Student: Which surface of the target does the binder cover? The target is a bacterial anti-sigma factor antagonist, and the binder is a nanobody, numbered sequentially rather than by an antibody scheme.

Target: MNITIQKSNDMVLVSIEGNIESTTIRPFTDEIENILNYNKNVRIDLAAAHYIDSSGIRALLTLMKKLKENGKTLVIINSSENIKRILQLSSLQEVLKFS

Starting nanobody: QVQLQESGGGLVAAGGSLRLSCAASGNLSSFGAVGWYRQAPGKERELVASIILDVLELYADSVKGRFTISRDNAKNTVYLAMASLKPEDTAVYYCAASTEISGFLRGSSKQPGAYWGQGTQVTVSS

Backbone model:
């Protein structure tokens, strides 16, 4: 997976390219502490992401929980229909914010 | 096959506290969701608290702020700490575990394919 982090005065944009799964997740999990250290609201751009498994879901929930502990939000943007379907089958729209 | 065994139930006065334990015969971390359900007489079983993917803790609105779910991986045990107990908390409490997370996220009363304990009675006197 490829990950790009862009920060502004009011948010951090994290763009993910490729599959989000146990064999590819390490670049994202290695960045979690850096993302948290910006102390800003976070948007995850999934426009170039094609698949997510339970390891990817766990990583997103971990980031969301840690952001919430600091009063910050996680929002997922530009999800493909395939990613949306996978997350809906797991009922993750009940806990994750999408736009 | 995993077996779940609840303990720690009993009779307690309103305002009191109890701690339920759920010991598993198998590795609980292999499940996507573990949680506690309860069933009062004449009512459907309802989800009380759950741990999703070892990360997210969820609670029913009726118990938020009073109950705390936790786990001890070394002891392969899930706990439900119950404080400020009310007579309406009177029920049989069941431990549940599943590889599927969706029903626990939705708060569904039924969990097809989940493993269930035998239940432990909690009675809160007024």
């Amino acid at each position: 997976m490829n990950i790009t982090i862009q920060k502004s005065n009011d948010m951090v944009l994290v763009s993910i390219e490729g599959n989000i799964e146990s064999t590819t997740i390490r670049p994202f999990t290695d960045e979690i502490e850096n993302i948290l250290n910006y102390n800003k609201n976070v948007r995850i751009d999934l426009a170039a992401a094609h698949y997510i498994d339970s390891s990817g879901i766990r990583a997103l929930l971990t980031l969301m929980k840690k952001l919430k502990e600091n009063g910050k939000t996680l929002v997922i943007i530009n999800s493909s229909e395939n990613i949306k379907r996978i997350l809906q089958l797991s009922s993750l729209q009940e806990v994750l914010k999408f736009s | 096959q995993v077996q779940l065994q609840e303990s720690g139930g009993g009779l307690v006065a309103a305002g009191g506290s109890l701690r339920l334990s759920c010991a598993a015969s198998g590795n609980l971390s292999s499940f996507g969701a573990v949680g506690w359900y309860r069933q009062a007489p004449g009512k459907e079983r309802e989800l009380v608290a759950s741990i999703i993917l070892d990360v997210l803790e969820l609670y029913a609105d009726s118990v938020k702020g009073r109950f705390t779910i936790s786990r001890d991986n070394a002891k392969n045990t899930v706990y439900l700490a119950m404080a400020s107990l009310k007579p309406e908390d009177t029920a049989v409490y069941y431990c549940a575990a599943s590889t599927e997370i969706s029903g626990f996220l939705r708060g569904s009363s039924k969990q097809p394919g989940a493993y269930w304990g035998q239940g432990t009675q909690v009675t809160v006197s007024s």

Tutor: It covers two neighbouring patches. The binder's CDR2 loop lies against a target helix carrying Ile57, Arg58, Leu61, Thr62 and Lys65, and also reaches Val95. CDR3 meets the target's Ser90, Ser91, Leu92 and Val95. All structures and outcomes here are computed, with no experiment behind them. Each variant is compared with the baseline, the best design so far.

Student: Do leucine 53 to phenylalanine, leucine 56 to valine and isoleucine 101 to phenylalanine together weaken or strengthen the predicted association?

Tutor: They weaken it. In the baseline, binder Leu53 rests against target Ile57 and Arg58, Leu56 against Val95, and Ile101 against Ser90. The variant has no reliable placement, and no single substitution can be blamed.

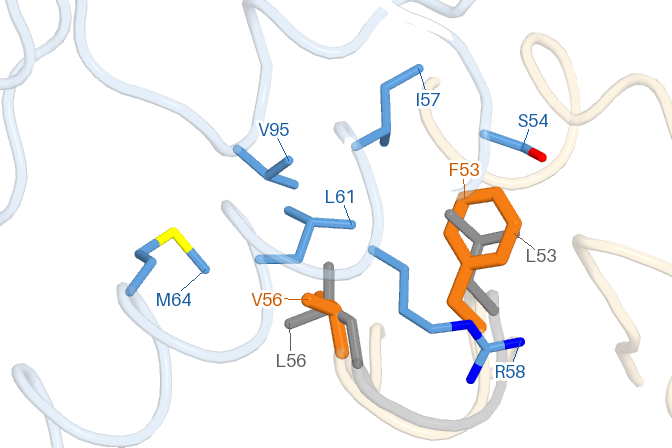
Leucine 53 to phenylalanine and leucine 56 to valine near target Ile57, Arg58 and Val95, with old side chains gray, new ones orange and target residues blue. Throughout, dashed lines are the polar contacts of just the one model drawn; the description keeps to bonds found in a majority of the models.

Student: Is serine 102 to phenylalanine a predicted gain or loss?

Tutor: A large loss. The binder's small Ser102 sits against target Ser90, and with phenylalanine the model cannot settle on a binding position. The ring may be too bulky there.

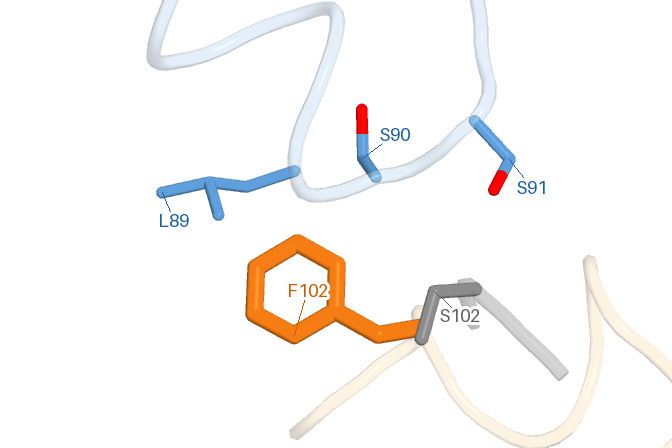
Serine 102 to phenylalanine, with target Leu89, Ser90 and Ser91.

Student: Are leucine 53 to isoleucine, serine 102 to glycine and leucine 105 to phenylalanine a predicted improvement or regression?

Tutor: A severe regression. Both loops change, including binder Leu105, which touches target Ser91, Leu92 and Val95. No trustworthy arrangement emerges to show which substitution matters.

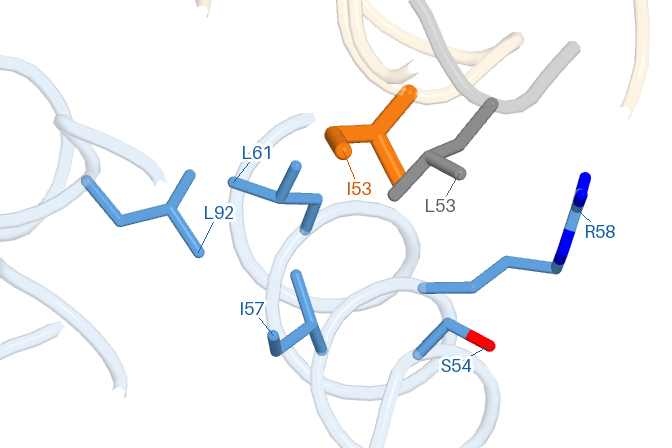
Leucine 53 to isoleucine, with target Ile57, Arg58 and Leu61.

Student: Would the nanobody be expected to bind better or worse after isoleucine 101 to valine?

Tutor: Far worse, and its placement becomes uncertain. Valine is one carbon shorter, so perhaps it cannot reach target Ser90 as isoleucine does.

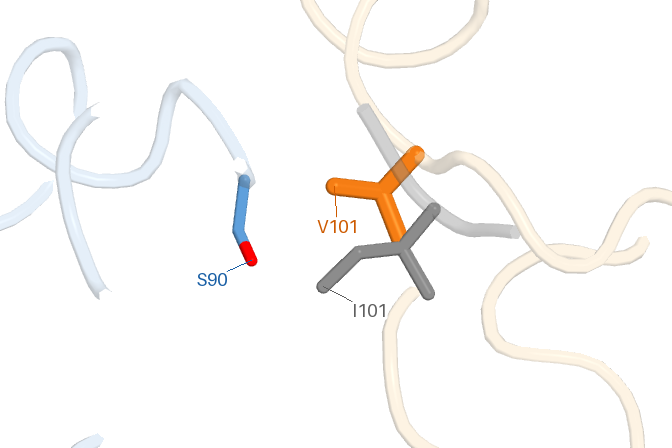
Isoleucine 101 to valine, with target Ser90.

Student: Does valine 55 to leucine give a stronger or weaker predicted binder?

Tutor: Much weaker. Binder Val55 nestles among target Arg58, Leu61 and Thr62 while its backbone hydrogen-bonds to Lys65. Leucine yields no dependable complex, suggesting that this niche suits a more compact side chain.

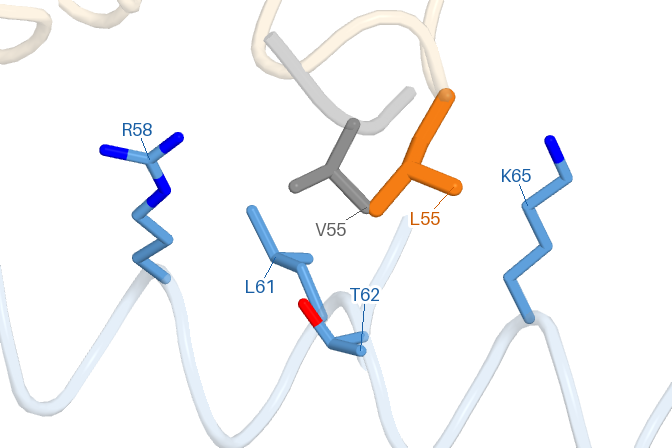
Valine 55 to leucine, with target Arg58, Leu61, Thr62 and Lys65.

Student: Does isoleucine 101 to methionine weaken or strengthen the modelled association?

Tutor: It strengthens it, and this becomes the baseline. Met101 still touches target Ser90, while over in CDR2, Leu56 gains target Met64 and Glu57 forms a salt bridge with target Lys65. A longer, flexible side chain may let both loops seat more comfortably.

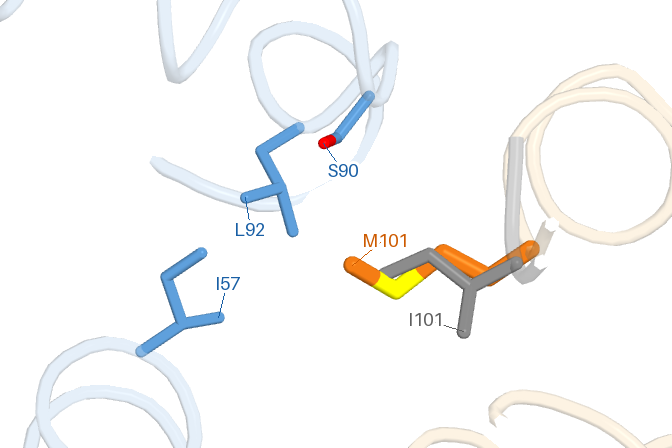
Isoleucine 101 to methionine, with target Ile57, Ser90 and Leu92.

Student: Are leucine 53 to isoleucine, leucine 56 to tyrosine and glutamate 57 to threonine a predicted gain or loss?

Tutor: A loss. The binder shifts, and Ile53 trades target Ile57 for Leu61. Tyr56 adds contact and hydrogen bonding with target Leu61 and Lys65, and binder Asp54 and Lys64 form salt bridges with target Lys65 and Glu94, respectively. But Thr57 only grazes target Val95, without glutamate's salt bridge, and binder Val55 leaves its niche. The new contacts apparently do not repay those losses.

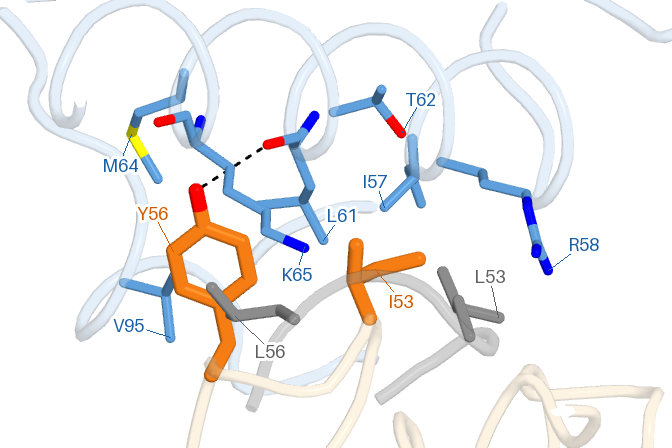
Leucine 56 to tyrosine and leucine 53 to isoleucine, with target Ile57, Leu61, Met64, Lys65 and Val95.

Student: Is arginine 106 to asparagine a predicted improvement or regression?

Tutor: A regression. Binder Arg106 hydrogen-bonds to target Ser91, whereas the shorter asparagine makes no lasting contact in this variant. Binder Ser102 also loses target Ser90, and Leu105 loses Leu92, so CDR3 seems to loosen.

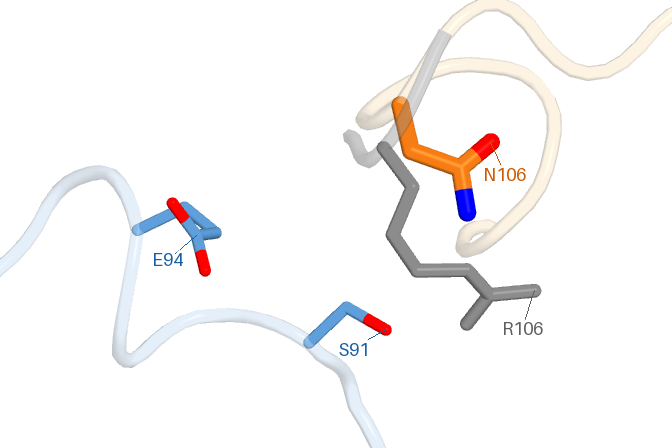
Arginine 106 to asparagine, with target Ser91 and Glu94.

Student: With Met101 in place, is binding expected to be better or worse after valine 55 to leucine?

Tutor: Far worse again, with no credible placement. The fit against target Arg58, Leu61 and Thr62 seems just as restrictive in this background.

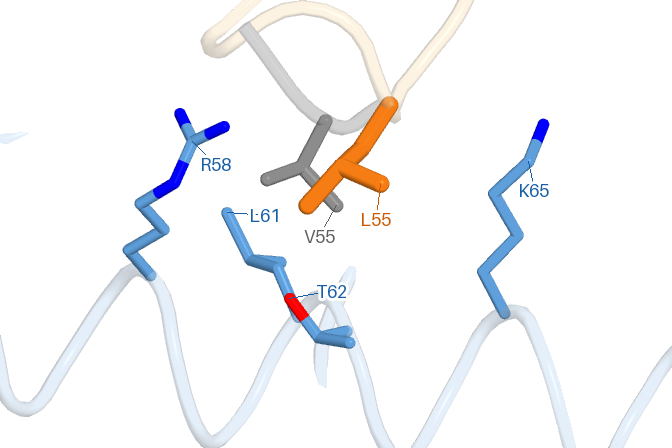
Valine 55 to leucine in the Met101 background, with target Arg58, Leu61, Thr62 and Lys65.

Student: Does serine 102 to valine make a stronger or weaker predicted binder?

Tutor: Weaker. Val102 touches target Ser91 instead of Ser90, although binder Arg106 gains a salt bridge with target Glu94. As with phenylalanine, extra bulk may be hard to fit beside Ser90.

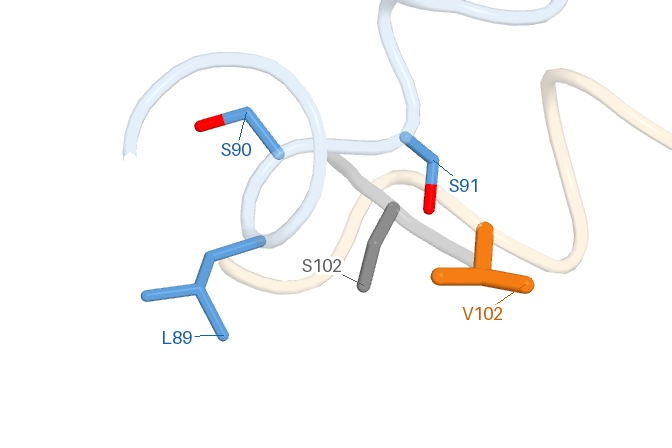
Serine 102 to valine, with target Leu89, Ser90 and Ser91.

Student: Does arginine 106 to lysine weaken or strengthen the predicted association?

Tutor: Neither, so the baseline keeps arginine. Lysine gives up the hydrogen bond to target Ser91 but lies against Ser91 and Glu94. Another long, positive side chain evidently can compensate.

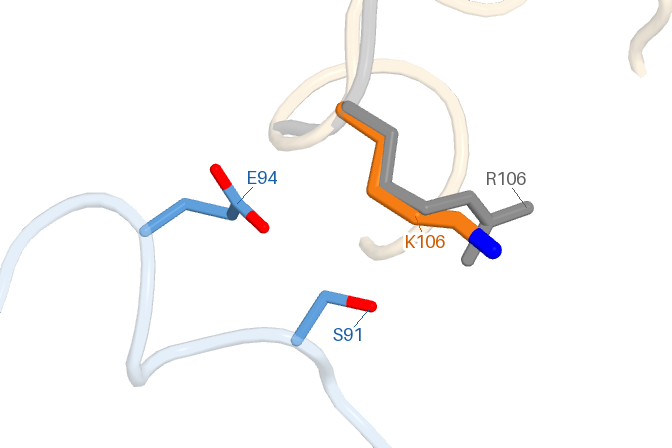
Arginine 106 to lysine, with target Ser91 and Glu94.

Student: Is methionine 101 to histidine a predicted gain or loss?

Tutor: A heavy loss, leaving the binder's position unresolved. A rigid, polar ring probably cannot match the way a flexible, hydrophobic chain fits against target Ser90.

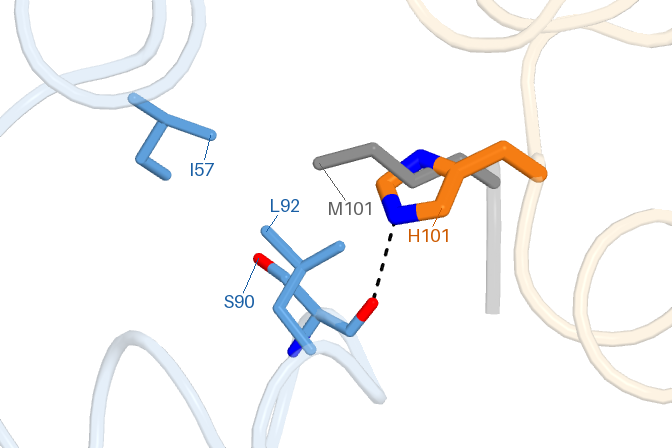
Methionine 101 to histidine, with target Ile57, Ser90 and Leu92.

Student: Are valine 55 to serine, leucine 58 to serine and arginine 106 to glycine a predicted improvement or regression?

Tutor: A large regression, with no convincing complex. The variant removes the binder's hydrophobic side chain from the helix niche, another that touches target Val95, and the hydrogen-bond partner of target Ser91. Their separate costs are unknown.

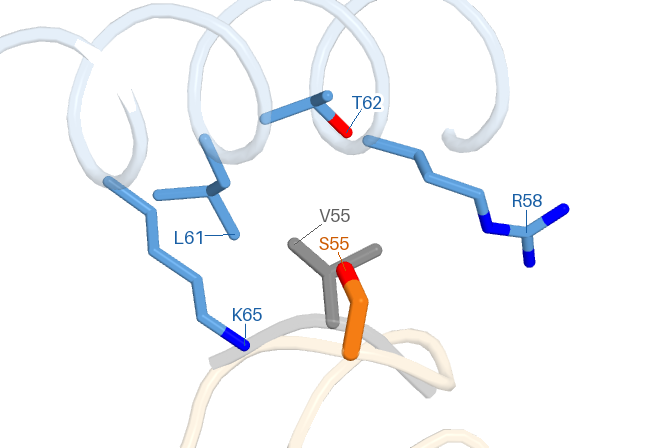
Valine 55 to serine, laid onto the baseline's pose, with target Arg58, Leu61, Thr62 and Lys65.

Student: Would predicted binding be better or worse after arginine 106 to histidine?

Tutor: Worse. Histidine may be poorly shaped to take over the bond to target Ser91, but the placement is too uncertain for contacts to explain the result.

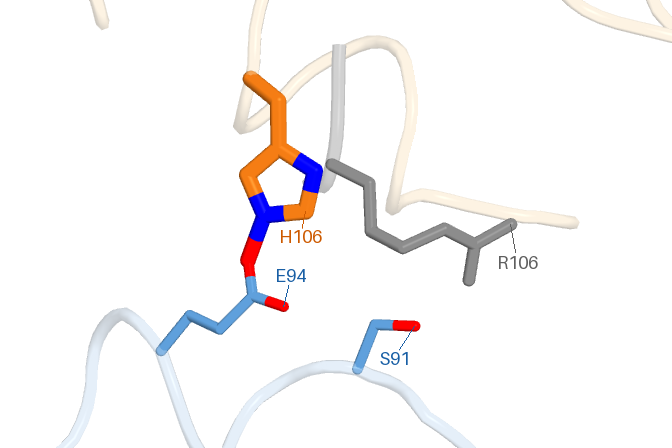
Arginine 106 to histidine, with target Ser91 and Glu94.

Student: Does leucine 53 to tyrosine give a stronger or weaker modelled binder?

Tutor: Weaker. The ring keeps target Ile57 and adds Ser54, Leu61 and Leu92, but loses Arg58, including a backbone hydrogen bond. Binder Glu100 and Arg106 gain polar contacts with target Ser91 and Glu94. Meanwhile, binder Val55 loses target Thr62, Glu57 loses its salt bridge, and Ser102 loses Ser90. The larger residue appears to unsettle both loops.

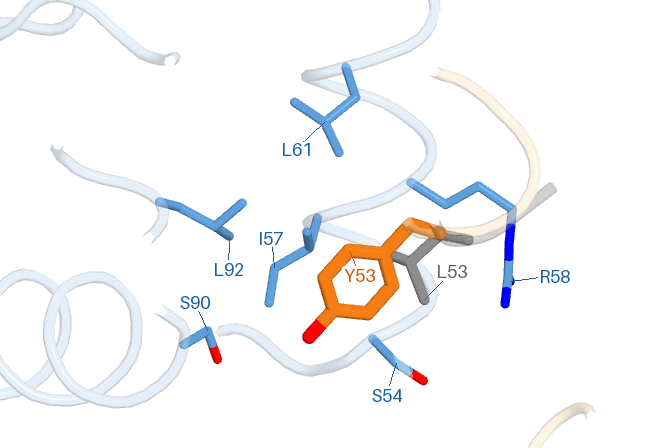
Leucine 53 to tyrosine, with target Ser54, Ile57, Arg58, Leu61 and Leu92.

Student: Does leucine 105 to isoleucine weaken or strengthen the predicted association?

Tutor: It strengthens it, and Ile105 joins Met101 in the baseline. It keeps target Ser91 and Leu92 and exchanges Val95 for Glu94. Branching closer to the backbone may suit this spot, though the contacts alone do not explain the gain.

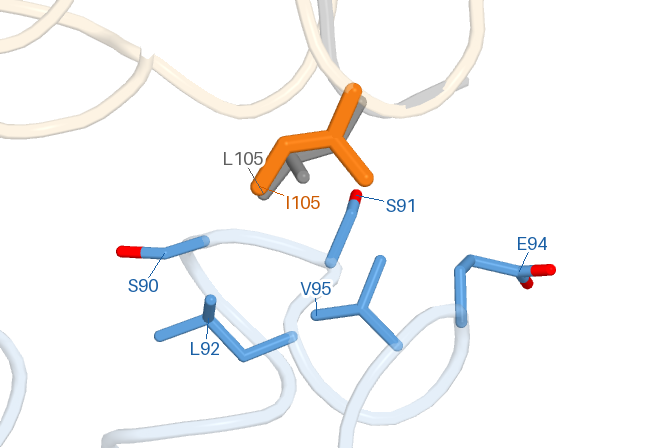
Leucine 105 to isoleucine, with target Ser91, Leu92, Glu94 and Val95.

Student: Are aspartate 54 to tryptophan, serine 102 to alanine and arginine 106 to asparagine a predicted gain or loss?

Tutor: A gain, and all three are carried forward. Binder position 54 has no persistent target contact before or after. Ala102 stays against target Ser90, and Asn106 hydrogen-bonds to Ser91. Binder Met101 gains target Leu92, while Ile105 loses Glu94. Asparagine alone was a loss earlier, so its effect seems to depend on its neighbours, and no single substitution earns the credit.

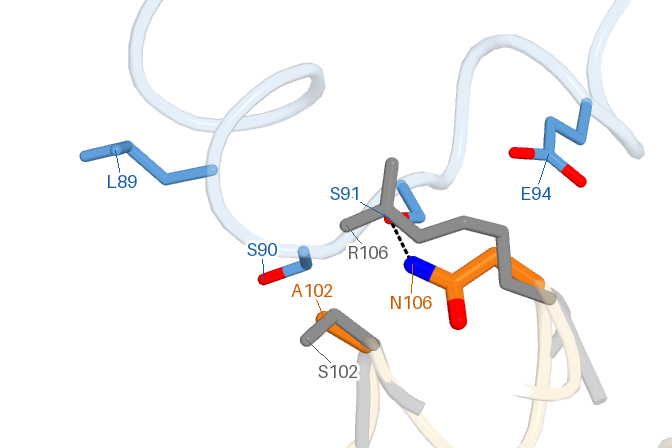
Serine 102 to alanine and arginine 106 to asparagine, with target Leu89, Ser90, Ser91 and Glu94.

Student: Which design is best overall?

Tutor: That last variant, carrying Trp54, Met101, Ala102, Ile105 and Asn106. It is predicted to bind far better than the start, with moderate confidence in its interface.

Final nanobody: QVQLQESGGGLVAAGGSLRLSCAASGNLSSFGAVGWYRQAPGKERELVASIILWVLELYADSVKGRFTISRDNAKNTVYLAMASLKPEDTAVYYCAASTEMAGFINGSSKQPGAYWGQGTQVTVSS

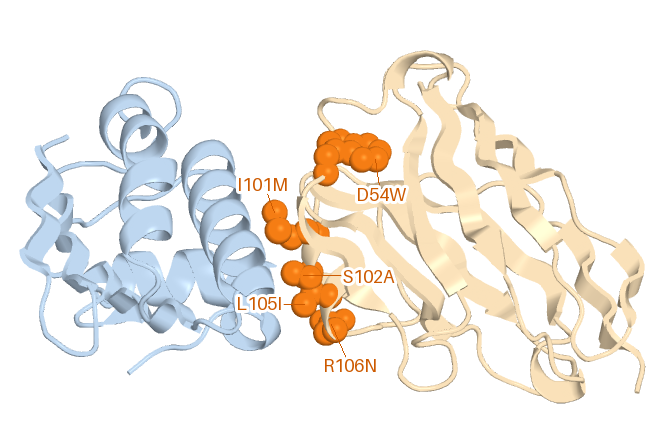
The final complex, with the target pale blue, the binder pale orange and side chains that differ from the start as orange spheres.

Student: What does this target want from a binder?

Tutor: In CDR2, the predictions favor keeping aliphatic side chains: Leu53 against target Ile57 and Arg58, compact Val55 among Arg58, Leu61 and Thr62, Leu56 against Met64 and Val95, and Leu58 against Val95. Target Lys65 takes a hydrogen bond from binder Val55's backbone and a salt bridge from Glu57. Binder positions 56 to 58 change only in combinations, so their preferences are less certain.

In CDR3, they favor flexible, hydrophobic methionine at 101 against target Ser90 and Leu92, a small residue at 102 beside Ser90, and isoleucine at 105 against Ser91 and Leu92. Position 106 needs to engage target Ser91, with arginine, lysine or, in the final setting, asparagine.

The predictions argue against tyrosine at binder position 53, leucine at 55, valine or histidine at 101, bulk at 102 and histidine at 106, and against adding contacts at the cost of Val55's seat on the target helix.